# Designing a minibinder for NATD1

The target is human protein NATD1.

Target sequence: MAHSAAAVPLGALEQGCPIRVEHDRRRRQFTVRLNGCHDRAVLLYEYVGKRIVDLQHTEVPDAYRGRGIAKHLAKAALDFVVEEDLKAHLTCWYIQKYVKENPLPQYLERLQP

Starting binder sequence: GRLEDLIRLIRRFLRSEIDDREFEREFNRRFERLFGRGDPRAVERLRRRILRSAQYARADVRRIRDPRDREFAISSTLENLRYILAEALRQ

All structures and binding outcomes here are computed predictions, not measurements.

## Ser75Thr + Ser76Ala

On binder helix 4, Ser75 has no steady partner, and Ser76 grazes target Trp93 and Gln96. Would Ser75Thr + Ser76Ala help or hurt predicted binding?

Result: Help, slightly, and this mutant becomes the parent sequence. The new residues behave much like the old, while binder Asp69 stops resting on target Trp93. The contacts do not explain the gain.

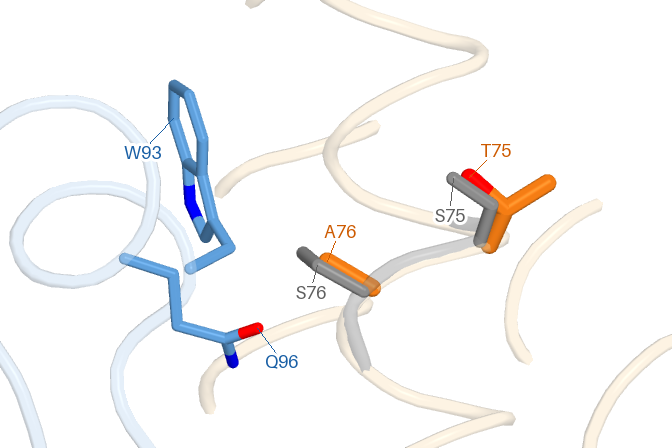
Ser76Ala and Ser75Thr with target Trp93 and Gln96, showing old side chains in gray, new ones in orange and target residues in blue. Each close-up shows one of several predicted models, with close polar atoms joined by dashes; the description keeps to bonds found in a majority of the models.

## Tyr56Ser + Phe72Trp

Binder Tyr56, on helix 3, lies against target His57, and Phe72, on helix 4, against target Gln96 and Lys97. Which is predicted to bind more tightly, Tyr56Ser + Phe72Trp or the parent sequence?

Result: The parent sequence, by far. The mutant cannot be placed reliably on the target. Serine removes an aromatic surface and tryptophan may crowd its site; either could be responsible.

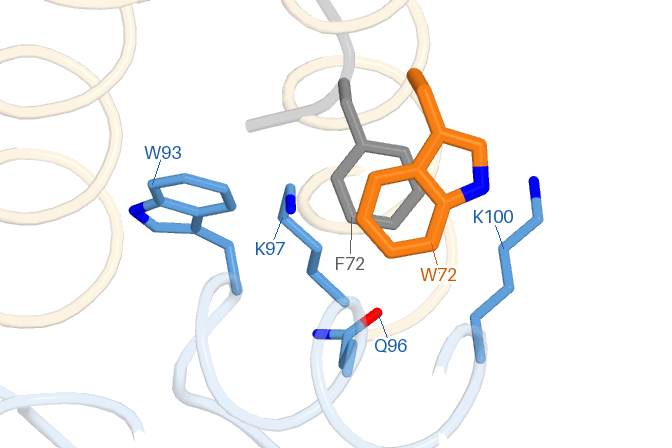
Phe72Trp with target Trp93, Gln96, Lys97 and Lys100.

## Ser53Asn + Ala76Gln

Binder Ser53, on helix 3, brushes target Thr91, while Ala76 skims target Trp93 and Gln96. Is Ser53Asn + Ala76Gln a stronger or a weaker predicted binder than the parent sequence?

Result: A weaker one. Asn53 settles against target Thr91, but Gln76 only grazes target Gln96 and Lys100. Binder Asp60 and Asn80 lose their hydrogen bonds to target Trp93 and Thr91, respectively, perhaps because the longer side chains disturb the fit.

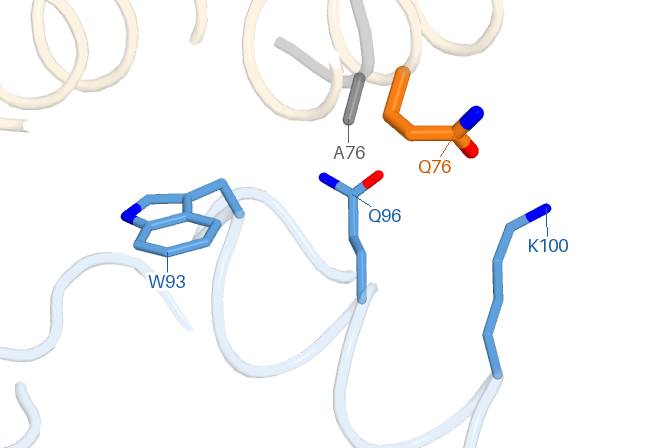
Ala76Gln with target Trp93, Gln96 and Lys100.

## Ile64Trp + Tyr83Leu

Ile64, in a binder loop, touches target Trp93, and Tyr83, on helix 4, meets target Pro113. Should we expect Ile64Trp + Tyr83Leu to gain binding?

Result: No, it loses predicted binding. Trp64 reaches target Arg65 and Trp93, but Leu83 leaves the proline. The binder shifts, and its Asp60 parts from target Trp93. Extra loop bulk or the missing ring at 83 could account for this.

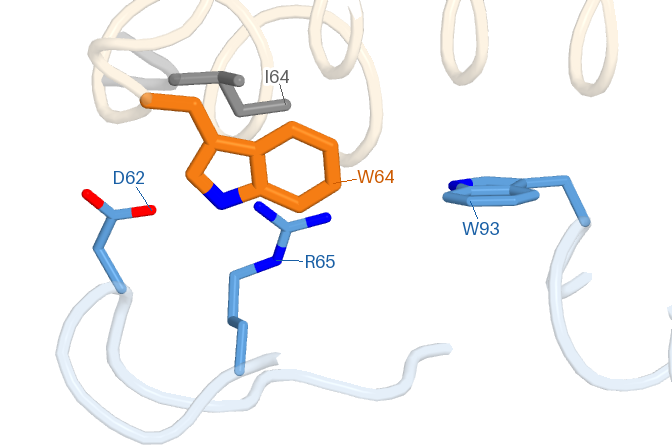
Ile64Trp with target Asp62, Arg65 and Trp93, the old binder overlaid on the new pose.

## Arg52Thr + Ala73Tyr

Binder Arg52, on helix 3, hydrogen-bonds to target Gln56, and Ala73, on helix 4, sits against target Trp93. Would Arg52Thr + Ala73Tyr help or hurt the modelled interaction?

Result: Hurt, badly. Thr52 has no steady partner. Tyr73 contacts target Trp93 and Gln96 and bonds to the Thr91 backbone, but the binder moves and its Asp60 loses the hydrogen bond to that tryptophan. Tyrosine may need room that alanine does not, though losing arginine may also matter.

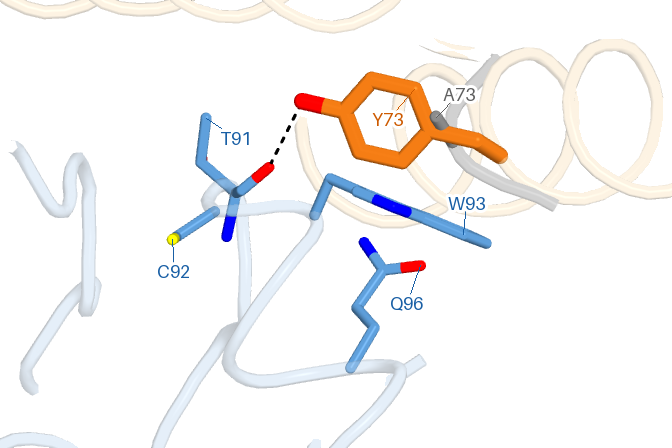
Ala73Tyr with target Thr91, Cys92, Trp93 and Gln96.

## Ala76Met + Asn80Tyr

On binder helix 4, Ala76 lightly touches target Trp93 and Gln96, and Asn80 hydrogen-bonds to target Thr91. Which should we expect to bind more tightly, Ala76Met + Asn80Tyr or the parent sequence?

Result: The parent sequence, by a wide predicted margin. No dependable arrangement emerges for the mutant. Large side chains a turn apart plausibly hold the helix off the target.

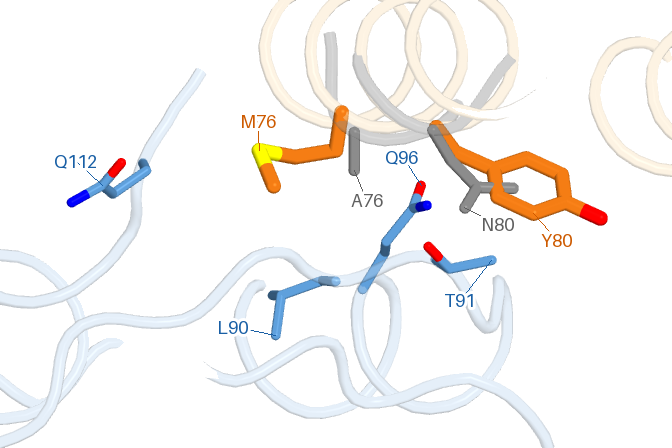
Ala76Met and Asn80Tyr with target Leu90, Thr91, Gln96 and Gln112.

## Arg49Ser + Asn80Thr

Binder Arg49, on helix 3, forms a salt bridge with target Asp54, while Asn80 bonds to target Thr91. Does Arg49Ser + Asn80Thr make a stronger or a weaker predicted binder?

Result: A weaker one. In a shifted pose, Ser49 hydrogen-bonds to target Gln56 and Thr80 to the backbone of target Pro113. These bonds apparently fail to offset the lost charge pair and the broken bond from binder Asp60 to target Trp93.

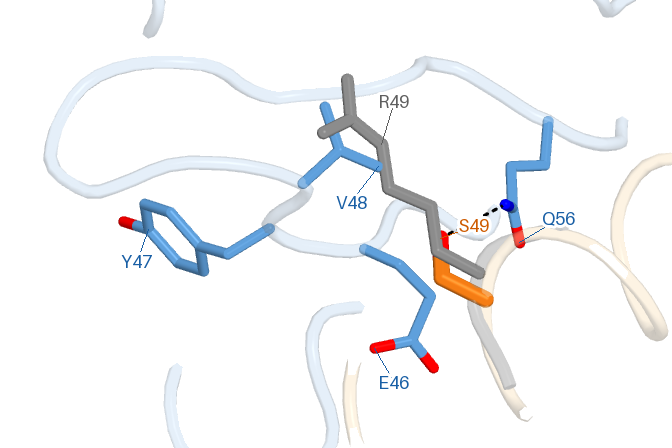
Arg49Ser with target Glu46, Tyr47, Val48 and Gln56.

## Arg2Ala + Ile64Leu

Arg2, on binder helix 1, makes no lasting target contact, and Ile64 leans on target Trp93. Should Arg2Ala + Ile64Leu count as a predicted gain in binding?

Result: Yes, and it becomes the parent sequence. Leu64 lies against target Arg65, while binder Arg49 trades its salt bridge for hydrogen bonds to target Thr91 and the Pro113 backbone. Leucine branches farther from the backbone and may suit the loop better, but neither replacement is tested alone.

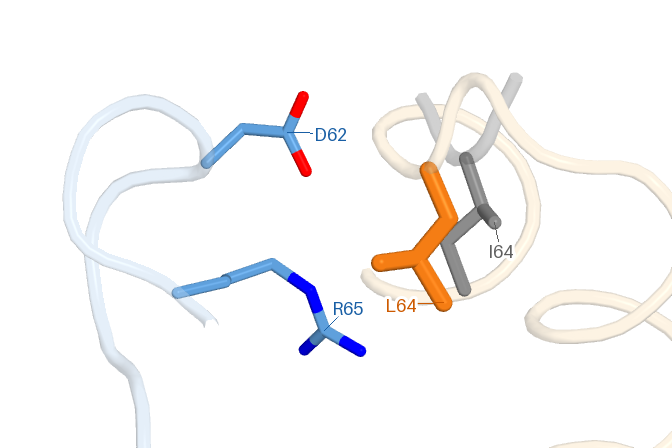
Ile64Leu with target Asp62 and Arg65.

## Phe72Ala + Tyr83Met

Binder Phe72 now covers target Trp93 and Lys97, and Tyr83 rests on target Pro113. Would Phe72Ala + Tyr83Met help or hurt predicted binding?

Result: Hurt, greatly. Ala72 loses steady contact, and Met83 merely brushes target Gln96 and Lys100. Aromatic rings fit well against tryptophan, proline and lysine's carbon chain, so the loss probably reflects missing nonpolar surface.

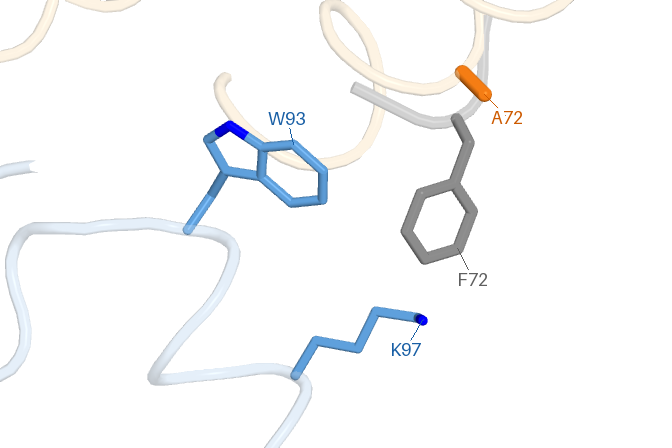
Phe72Ala with target Trp93 and Lys97.

## Arg41Glu + Glu79Thr

Binder Arg41, on helix 3, has no regular target partner, while Glu79, on helix 4, forms a salt bridge with target Lys100. Which has the tighter computed binding, Arg41Glu + Glu79Thr or the parent sequence?

Result: Neither; they look equivalent, and the parent sequence stays. Neither new residue engages the target, but the pose shifts and binder Arg49 regains target Asp54. The bridge from position 79 seems dispensable, or its loss is offset.

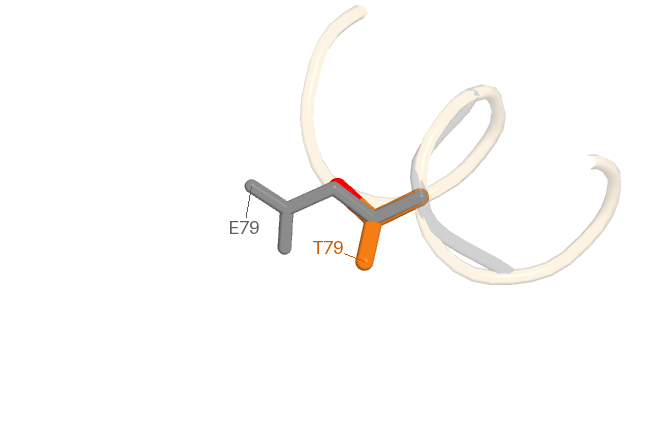
Glu79Thr, with no target residue near enough to draw.

## Arg41Glu + Asn80Ala

Binder Arg41 still has no target partner. Binder Asn80 hydrogen-bonds to the backbone of target Leu90 and Thr91 and touches target Gln96. Is Arg41Glu + Asn80Ala predicted to be a stronger or a weaker binder?

Result: A far stronger one, and it becomes the parent sequence. Ala80 only skims those same residues, and the binder resettles with its Arg49 against target Val48 and salt-bridged to target Asp54. Since Arg41Glu also appears in the preceding neutral mutant, Asn80Ala is the likelier cause. Alanine favors helices and may spare the cost of burying an amide.

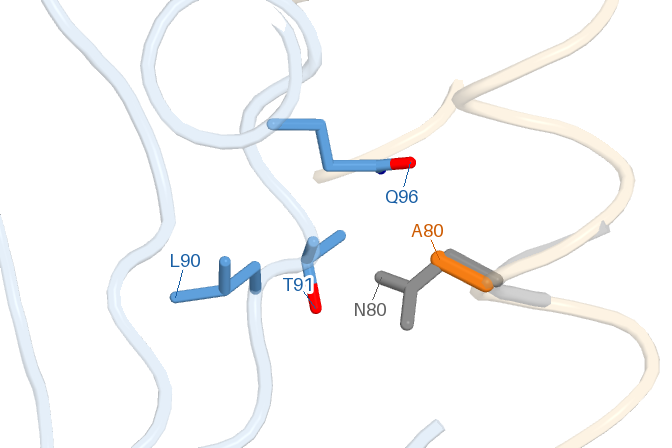
Asn80Ala with target Leu90, Thr91 and Gln96.

## Ala73Phe + Ala76Leu

Binder Ala73 and Ala76 both nestle against target Trp93, and the Ala76 backbone hydrogen-bonds to target Gln96. Should we expect a gain in binding from Ala73Phe + Ala76Leu?

Result: No, predicted binding falls sharply. Phe73 spreads across target Thr91, Cys92, Trp93 and Gln96, and Leu76 meets that glutamine, but the binder shifts and its Arg49 leaves target Asp54. Added bulk here probably levers the binder out of position.

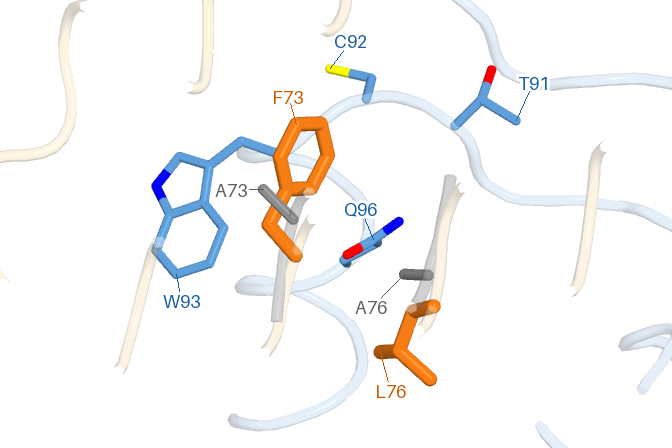
Ala73Phe and Ala76Leu with target Thr91, Cys92, Trp93 and Gln96.

## Ala76Gly + Thr77Leu

Binder Ala76 presses on target Trp93, while its neighbor Thr77 grazes target Trp93 and Gln96. Would Ala76Gly + Thr77Leu help or hurt the modelled interaction?

Result: Probably hurt, so the parent sequence stays. Gly76 keeps the backbone bond to target Gln96 but loses the tryptophan, as do binder Phe72 and the hydrogen bond from binder Asp60. Leu77 reaches target Thr91. Glycine may cost both packing and helix stability, though leucine could contribute.

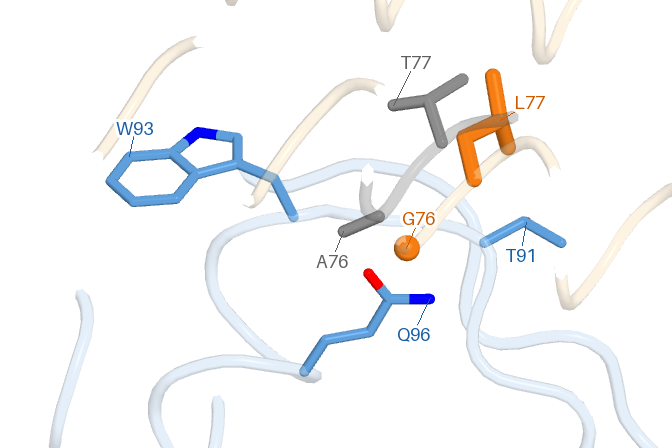
Ala76Gly and Thr77Leu with target Thr91, Trp93 and Gln96.

## Leu64Ile + Thr77Leu

Binder Leu64 now rests on target Trp93, which binder Thr77 only brushes. Which is predicted to hold the target more tightly, Leu64Ile + Thr77Leu or the parent sequence?

Result: The parent sequence, by a long way. The mutant's placement is too uncertain to read contacts from. Both mutants carrying Leu77 appear to suffer, suggesting crowding, and restoring Ile64 may undo an earlier gain.

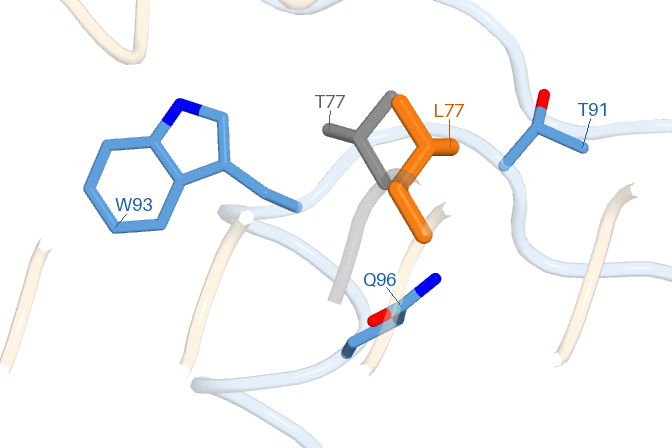
Thr77Leu with target Thr91, Trp93 and Gln96.

## Phe72Asn + Tyr83Phe

Binder Phe72 sits among target Trp93, Gln96, Lys97 and Lys100, and Tyr83 against target His89 and Pro113. Is Phe72Asn + Tyr83Phe a stronger or a weaker predicted binder?

Result: A much weaker one. Phe83 keeps tyrosine's partners and adds target Gln112, whereas Asn72 holds none. Binder Asp60 also loses its bond to target Trp93. This points to the missing ring at 72, without isolating it.

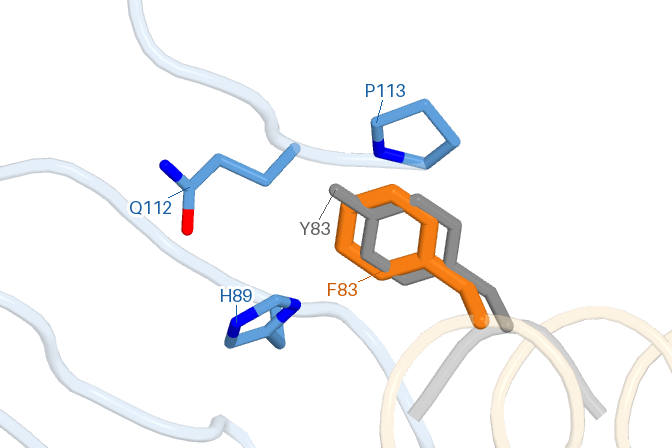
Tyr83Phe with target His89, Gln112 and Pro113.

## Arg68Ala + Ala76Ser

On binder helix 4, Arg68 has no steady target contact, and Ala76 meets target Trp93 and Gln96. Should Arg68Ala + Ala76Ser count as a predicted gain in binding?

Result: No, the prediction is about neutral, and the parent sequence stays. Ala68 remains unengaged, while Ser76 touches both target residues and keeps the backbone bond to the glutamine. Serine seems small enough to fit.

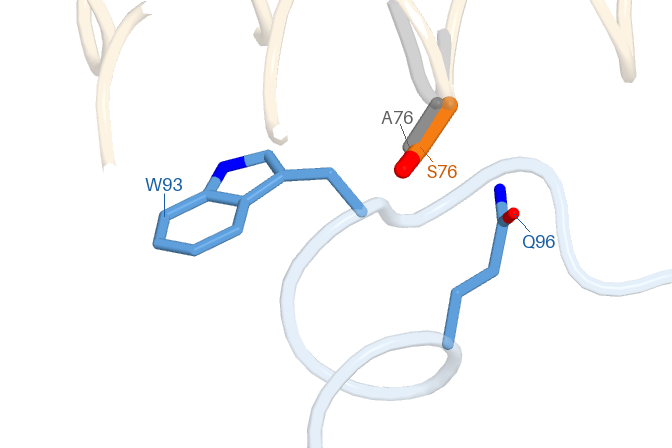
Ala76Ser with target Trp93 and Gln96.

## What NATD1 wants from a binder

The best design is the starting binder with Arg2Ala + Arg41Glu + Ile64Leu + Ser75Thr + Ser76Ala + Asn80Ala, and its predicted binding is far better than at the start.

Final sequence: GALEDLIRLIRRFLRSEIDDREFEREFNRRFERLFGRGDPEAVERLRRRILRSAQYARADVRRLRDPRDREFAITATLEALRYILAEALRQ

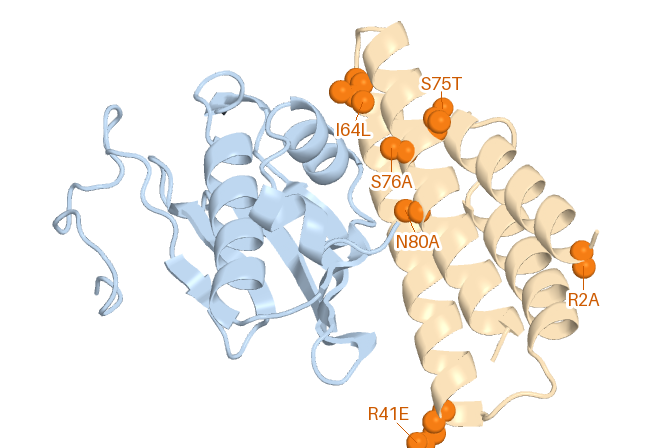
The whole final complex, with the target pale blue, the binder pale orange and side chains that differ from the start as orange spheres.

The predictions favor a binder that surrounds target Trp93, using a hydrogen bond from Asp60, leucine at 64, phenylalanine at 72 and small side chains on helix 4. Alanine suits binder positions 73 and 80, and alanine or serine suits 76. Farther out, binder Arg49 pairs with target Asp54, Tyr56 rests on target His57, and an aromatic ring at 83 covers target His89 and Pro113.

The predictions disfavor mutants that add bulk at binder positions 73, 76, 77 or 80, or strip the rings from 56, 72 or 83, although paired replacements leave individual effects uncertain. Above all, they favor a close fit around target Trp93 over new contacts that come at its expense.